Interviewer: What surface of the target does this nanobody cover?

Designer: A patch of helix, strand and loop on a Bacteroidota polysaccharide deacetylase, mixing positive charges with hydrophobic residues near the C-terminus. Every structure and binding verdict here comes from computation, not experiment.

Interviewer: The target sequence is: MERNILLTFDLEEFDLPLEFGCPISEEDQIKVTDNGLQRLSGLLLKYNIPATFFTTAFYANKNKKLIISLSENHEIASHSKSHSGFTETDLSGSKSELEKITGKEVYGFRMPRFRKIDKSIIKAAGYRYDSSINPTFIPGRYNNLFSRRKLYHDSKSRLIEIPLSVSPVIRFPLFWLSFKNIPLPLYIYMCKMAIRKDSYLHLYFHPWEFADLDHFKIPYYIKNPSGNAFSERFEILIAELRKTGEFSTISGFLGITVSP

The starting nanobody, numbered sequentially along its chain, is: QVQLQESGGGLVQTGGSLRLSCKASGRTFILLAIAWSRQAPGKQREFVASIDLSDGTTYYSGSVKGRFTVSRDNAKETVYLQMNDLKPEDSAVYYCAAVVTADDLTDLSEYQYWGRGTQVTVSS

Predicted starting complex, target first:
Amino acid sequence: MERNILLTFDLEEFDLPLEFGCPISEEDQIKVTDNGLQRLSGLLLKYNIPATFFTTAFYANKNKKLIISLSENHEIASHSKSHSGFTETDLSGSKSELEKITGKEVYGFRMPRFRKIDKSIIKAAGYRYDSSINPTFIPGRYNNLFSRRKLYHDSKSRLIEIPLSVSPVIRFPLFWLSFKNIPLPLYIYMCKMAIRKDSYLHLYFHPWEFADLDHFKIPYYIKNPSGNAFSERFEILIAELRKTGEFSTISGFLGITVSP
Amino acid sequence: QVQLQESGGGLVQTGGSLRLSCKASGRTFILLAIAWSRQAPGKQREFVASIDLSDGTTYYSGSVKGRFTVSRDNAKETVYLQMNDLKPEDSAVYYCAAVVTADDLTDLSEYQYWGRGTQVTVSS
């Protein structure tokens, strides 16, 4: 039985300090993500790991050459137009902008901050899959504890929904904050339980986590570790996970690029 | 990613019945739908029936509607085609096909994975 690991990254301008009342210019938002992405892409290249980057059109338009290069070995998917603010026309607009930049079809969507939207609207914009659900309870953010945990086709729209992975049974979140803040052996153990149960593992992180964040006035549980320390922690994770399965992009995993 | 194996074909008299099976293996949980098609010698492949695996909705070509029934057994990862009141014009190689994403489940051009086929021969 083939097992797959879907590493995904929300490639976005670093606007997080604004949520904590700390100003950051658009230029610096881009630079932080640029710095993190350089470290991340180098690590993925070192281990020959294909991944999926849910990319804002705003970031991509500021870094067209970088996005074109990234698209050679990785899937570029949409993270809407910008990380802040959303209108329905951003679905088709961001898809079109990213396709223009890369010359490749964009298949997938992930909603910034996991805001809810009717899946029919995502499908109507031309997307083949959505990854906007973390199927667990996150206090103060969302409660999806009773949502479907594994990949499914929405019965109304037929859009493929690929929720983020959570541990079996108790649905402990395996997202970027838990990776930073729980003992790494426990995190890895839960990841291995999920891949055994589900035959695949779907994780998400941010390129800006690979940048040095120490000087920003944001909570410690968000910024620690960052930069090189985060890269070292992440490298341990991928070394252990590659023992359990093969890394792939979401579109490759779904086989949606296979010609009829 | 997905492999399909048909079985159940054979020789049957006009008015008879056959049940075809399509067993799916591999990464089957990604599939939206499975369809049956058929191809007679010298003719183009034609749509017979399909089933939406997400909600169980079925579709049939006009030539088989009322005579053929498509169904599924999720536990065995198998889709069936029950063919009743068979006619000589139903003679063909029957293929099952599967798709991950599609807009029209009756459009065979959208189907990605194909089986090797099973021969159905209806004698006069």
């Amino acid at each position: 039985m083939e097992r797959n690991i879907l590493l995904t990254f929300d490639l976005e301008e670093f606007d997080l300090p604004l949520e904590f009342g700390c100003p950051i210019s658009e230029e610096d938002q881009i630079k932080v993500t640029d710095n993190g992405l350089q470290r991340l892409s180098g690590l993925l290249l070192k281990y020959n790991i294909p991944a999926t980057f849910f990319t804002t059109a705003f970031y991509a338009n500021k870094n067209k050459k970088l996005i074109i290069s990234l698209s050679e070995n990785h899937e570029i998917a949409s993270h809407s137009k910008s990380h802040s603010g959303f209108t329905e026309t951003d679905l088709s607009g961001s898809k079109s902008e990213l396709e223009k930049i890369t010359g490749k079809e964009v298949y997938g969507f992930r909603m910034p901050r996991f805001r809810k939207i009717d899946k029919s609207i995502i499908k109507a914009a031309g997307y083949r899959y959505d990854s906007s659900i973390n199927p667990t309870f996150i206090p103060g953010r969302y409660n999806n504890l009773f949502s479907r945990r594994k990949l499914y086709h929405d019965s109304k729209s037929r859009l493929i929904e690929i929720p983020l992975s959570v541990s079996p049974v108790i649905r402990f979140p395996l997202f970027w904050l838990s990776f930073k803040n729980i003992p790494l052996p426990l995190y890895i153990y839960m990841c291995k339980m999920a891949i055994r149960k589900d035959s695949y593992l779907h994780l998400y992180f941010h390129p800006w986590e690979f940048a040095d964040l120490d000087h920003f006035k944001i909570p410690y549980y968000i910024k620690n570790p960052s930069g090189n320390a985060f890269s070292e922690r992440f490298e341990i994770l991928i070394a252990e996970l590659r023992k359990t399965g093969e890394f792939s992009t979401i579109s490759g995993f779904l086989g949606i690029t296979v010609s009829p | 990613q997905v492999q399909l194996q048909e079985s159940g074909g054979g020789l049957v008299q006009t008015g008879g019945s056959l049940r075809l099976s399509c067993k799916a293996s591999g990464r089957t949980f990604i599939l939206l739908a499975i369809a049956w098609s058929r191809q007679a010698p010298g003719k183009q492949r034609e749509f017979v029936a399909s089933i939406d695996l997400s909600d169980g909705t079925t579709y049939y070509s006009g030539s088989v509607k009322g005579r053929f029934t498509v169904s599924r057994d999720n536990a065995k990862e198998t889709v069936y085609l029950q063919m009743n009141d068979l006619k000589p014009e139903d003679s063909a190689v029957y293929y099952c096909a599967a798709v991950v994403t599609a807009d029209d489940l009756t459009d065979l051009s959208e189907y990605q994975y194909w089986g090797r086929g099973t021969q159905v021969t209806v004698s006069s």

The first candidate is D55→S/Y59→D/T101→D/Y111→F, in CDR2 and CDR3. What happens?

Designer: Computed binding goes up, and this becomes the baseline. Binder T101 only rests against target R128, whereas D101 forms salt bridges with both K123 and R128. That charge match plausibly outweighs losses such as binder Y59's hydrogen bond to target R158, although no edit is isolated. Binder positions 55 and 111 make little contact either way.

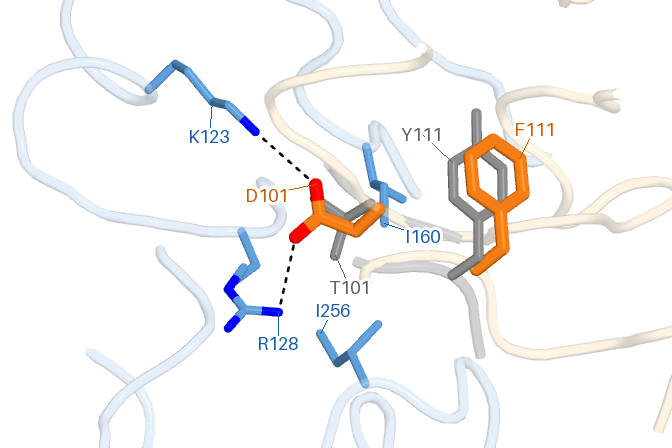
T101→D and Y111→F with target K123, R128, I160 and I256; old side chains are gray, new ones orange and target residues blue. Only one of the repeated predictions is pictured each time, with dashes for its possible hydrogen bonds; a bond that most other predictions lack is treated as absent in the text.

Interviewer: What about R27→H/I30→V/L32→I in CDR1, with D103→Q in CDR3?

Designer: The predicted effect is strongly negative. In the baseline, binder R27 pairs with target E2 and both hydrogen-bonds to and lies against F253, while binder I30 and L32 cover target L254, H153 and R158. The candidate has no reliable placement, so the damage cannot be traced.

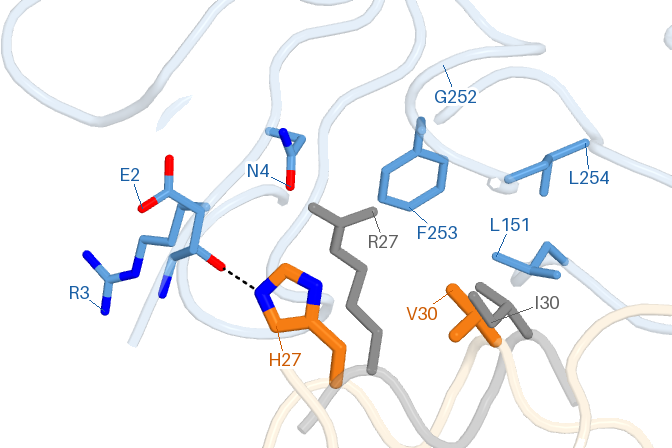
R27→H and I30→V with target E2, F253 and L254.

Interviewer: And R27→K/I30→F/S55→T/D103→S, spread over all three loops?

Designer: Computed binding goes down sharply, again without a trustworthy complex. Lysine keeps binder R27's charge but lacks its flat, hydrogen-bonding guanidinium group, and phenylalanine may be too bulky beside target L254. Either could contribute.

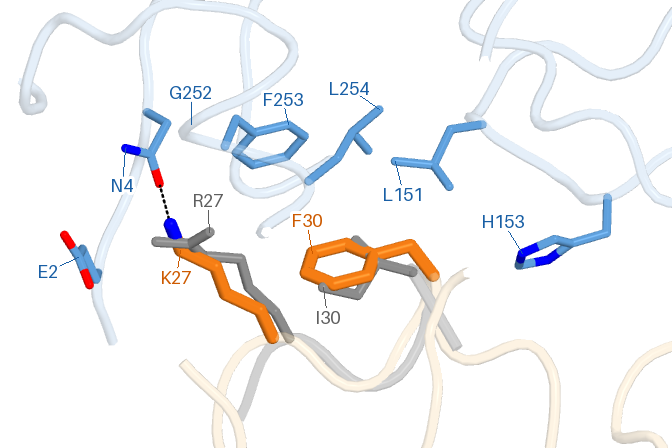
R27→K and I30→F with target E2, L151, F253 and L254.

Interviewer: How does I30→L/D101→E/L105→I/Q112→L fare, mostly in CDR3?

Designer: It is predicted to impair binding severely. Binder E101 keeps the salt bridge to target R128 but loses K123, suggesting that the acid's length matters. Binder L112 cannot make glutamine's hydrogen bond to the target G255 backbone. Residue 30 shifts from target L254 to L151, while residue 105 stays against target R158.

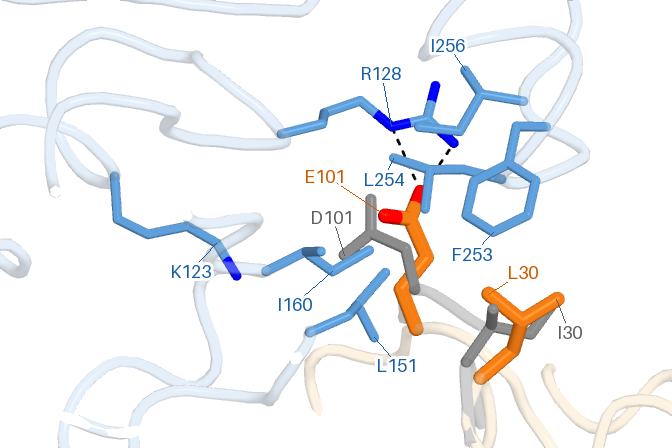
D101→E and I30→L with target K123, R128, L151 and L254.

Interviewer: What does L105→E do alone in CDR3?

Designer: It is computed to be unfavorable. Leucine lies against target R158, and glutamate replaces that packing with a salt bridge. Binder D52 already pairs with this arginine, so a second acid may not repay the cost of shedding water and giving up nonpolar contact.

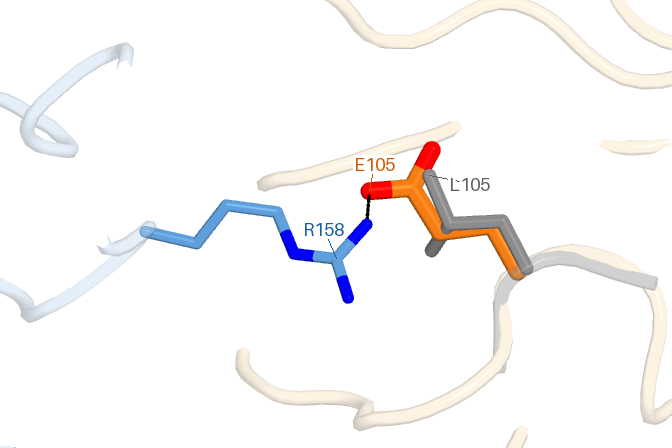
L105→E with target R158.

Interviewer: Next is R27→Y/S55→A/D101→S/L105→M, across the three loops.

Designer: That is predicted to be very harmful, and no dependable binding arrangement emerges. Tyrosine and serine lack the charges behind the baseline's salt bridges to target E2, K123 and R128, which may be part of the reason.

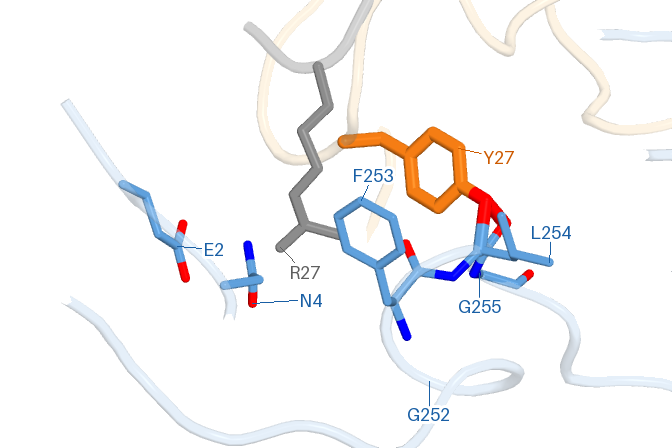
R27→Y with target E2, N4 and F253.

Interviewer: And F29→S/S54→N/D101→F/Q112→T, also touching every CDR?

Designer: Computed binding goes down a long way. Binder F101 nestles against target R128, I160 and I256, but gives up aspartate's salt bridges. Binder S29 loses the packing against target Y200 and F253, and T112 loses the bond to target G255. Binder N54 still hydrogen-bonds to target H153. The new hydrophobic contact apparently cannot cover the combined losses.

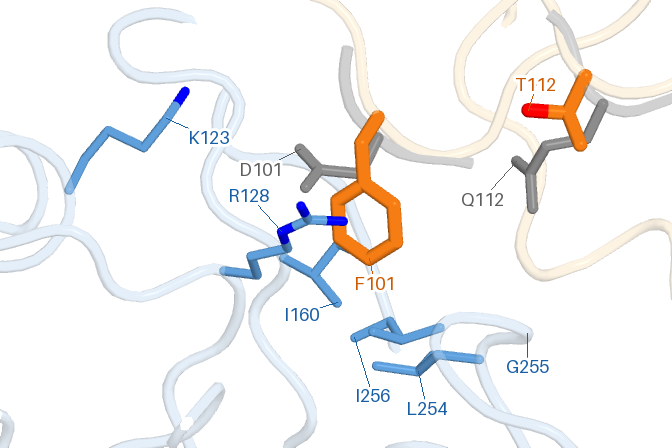
D101→F and Q112→T with target K123, R128, I160, G255 and I256.

Interviewer: What comes of F29→L/L31→F in CDR1?

Designer: The predicted effect is negative. Binder L29 keeps contact with target Y200 but trades F253 for L151, while residue 31 only grazes target H153 in either form. These contacts do not reveal which edit is responsible.

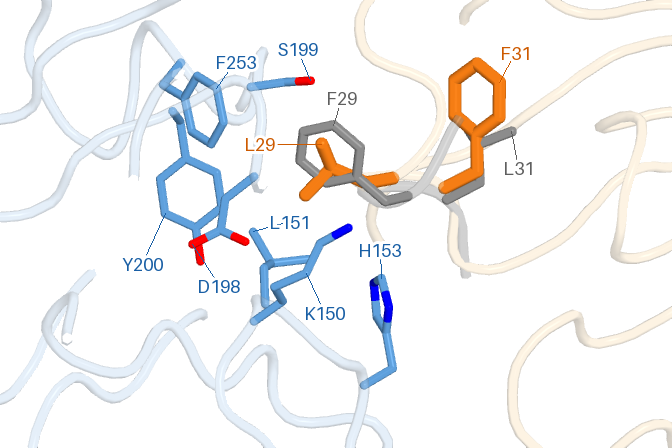
F29→L and L31→F with target L151, H153, Y200 and F253.

Interviewer: And F29→D by itself?

Designer: It is predicted to improve binding, and it joins the baseline. Aspartate abandons the ring's packing against target Y200 and F253, merely brushing L151, and binder R27 loses its salt bridge to target E2. Elsewhere, binder S55 settles against target S155, and binder Q112 gains packing and a backbone hydrogen bond at target V258. The benefit may therefore be indirect, through a shift in how the nanobody sits.

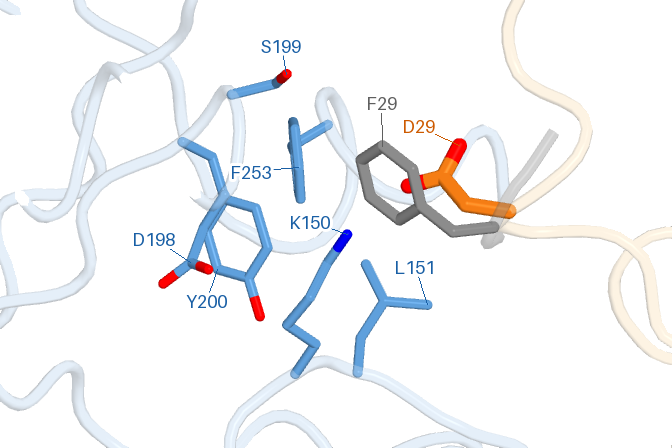
F29→D with target K150, L151, Y200 and F253.

Interviewer: What about I34→V, also in CDR1?

Designer: It is predicted to be harmless but no real help, so the baseline keeps isoleucine. Neither side chain makes lasting contact with the target. A new hydrogen bond from binder Q1 to the target G252 backbone makes no evident difference.

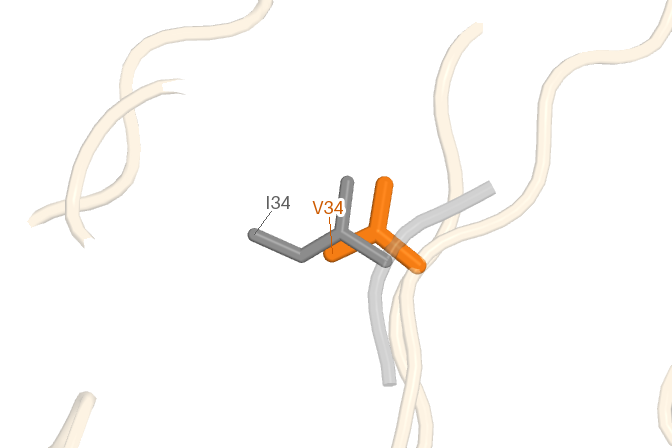
I34→V, with no target residue near enough to draw.

Interviewer: How about L53→F/D59→Y in CDR2?

Designer: The pair is computed to be favorable, and both edits carry forward. Restoring binder Y59 recovers the hydrogen bond to target R158, while residue 53 stays off the target. That bond is the likeliest explanation, though the edits are not separated. The gain comes despite losing binder S54's hydrogen bond to target H153 and the packing at target S155 and V258.

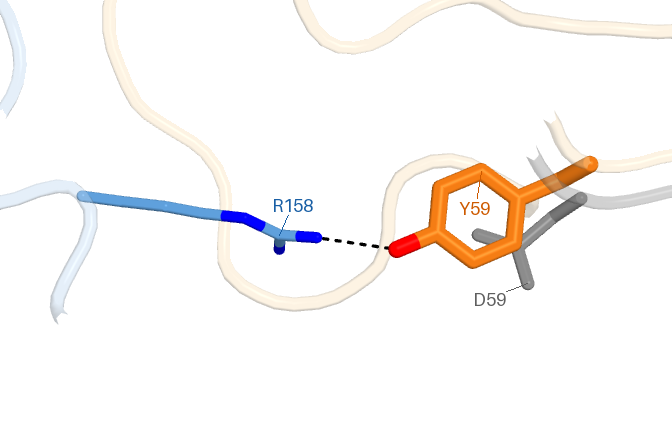
D59→Y with target R158.

Interviewer: What happens with D52→S/D101→E/S109→T/F111→M, in CDR2 and CDR3?

Designer: Computed binding goes down steeply, leaving the nanobody's position uncertain. Serine removes the charge that pairs binder D52 with target R158, and glutamate lengthens the acid facing target K123 and R128. Those seem likelier causes than the edits at binder 109 and 111, which only skim target P260 in the baseline.

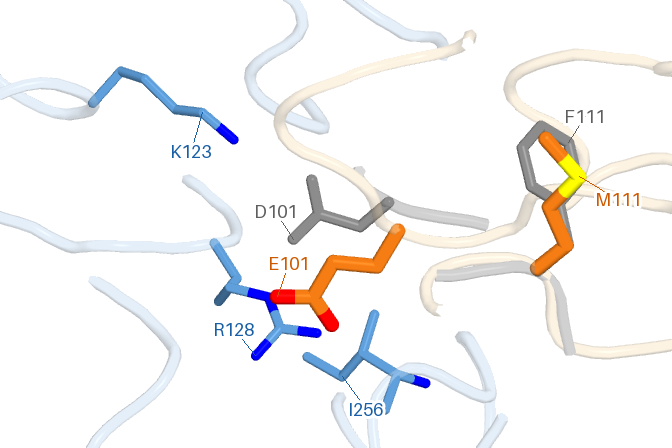
D101→E and F111→M, overlaid on the baseline's pose, with target K123, R128 and I256.

Interviewer: And R27→M/V100→R/D101→V/D103→W, in CDR1 and CDR3?

Designer: It is computed to be highly unfavorable, with no convincing docked structure. In the baseline, the backbones of binder V100 and D103 hydrogen-bond to target H153 and R158. Bulky replacements might displace that loop, and the charged groups of binder R27 and D101 disappear too.

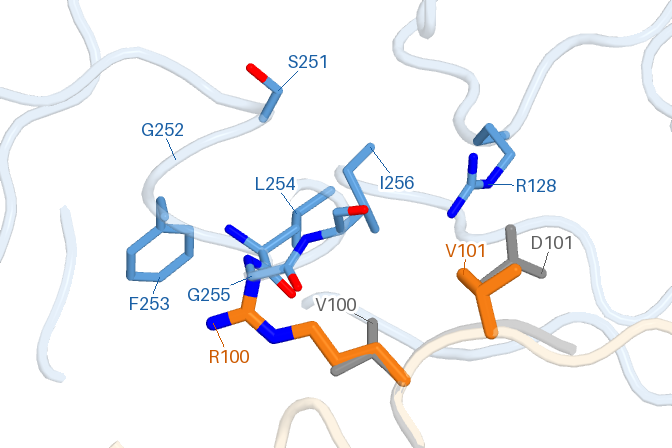
V100→R and D101→V, overlaid on the baseline's pose, with target R128, L254 and I256.

Interviewer: What does I30→L do alone in CDR1?

Designer: It is predicted to impair binding. Both isomers touch target L151 and L254, but binder Q112 loses its hydrogen bond to target V258. The different branching may nudge the interface, though the local contacts do not explain the drop.

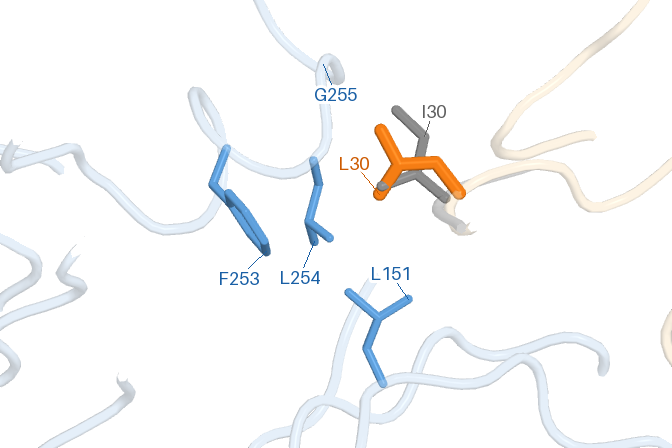
I30→L with target L151 and L254.

Interviewer: Which design is best overall?

Designer: The baseline carrying F29→D/L53→F/D55→S/T101→D/Y111→F, with its original Y59 restored. Its predicted binding is far better than the starting nanobody's, and its interface is modelled with confidence.

Its sequence is: QVQLQESGGGLVQTGGSLRLSCKASGRTDILLAIAWSRQAPGKQREFVASIDFSSGTTYYSGSVKGRFTVSRDNAKETVYLQMNDLKPEDSAVYYCAAVVDADDLTDLSEFQYWGRGTQVTVSS

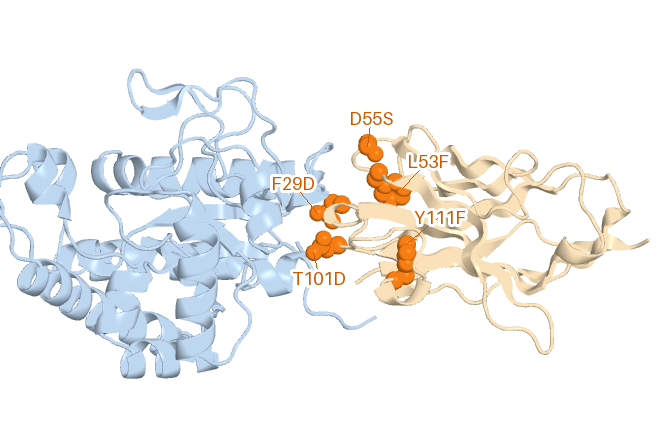
The whole final complex, with the target pale blue, the binder pale orange and side chains that differ from the start as orange spheres.

Interviewer: So what does this target want from a binder?

Designer: The predictions favor a short acid at binder 101, bridging target K123 and R128. Around target R158 they favor a mixture: an acid at binder 52, a hydrogen-bonding tyrosine at 59, and leucines at 32 and 105. Along the target's C-terminal stretch they favor binder R27 against F253, binder I30 against L254, and binder Q112 bonding to the backbone of G255 and V258. The binder's own backbone contributes hydrogen bonds at 100 and 103, and position 29 does better with aspartate than phenylalanine.

They argue against glutamate at 105 and leucine at 30, each unfavorable alone. Replacing R27 or D101 also looks risky: every candidate that does so has much weaker computed binding, though always alongside other edits.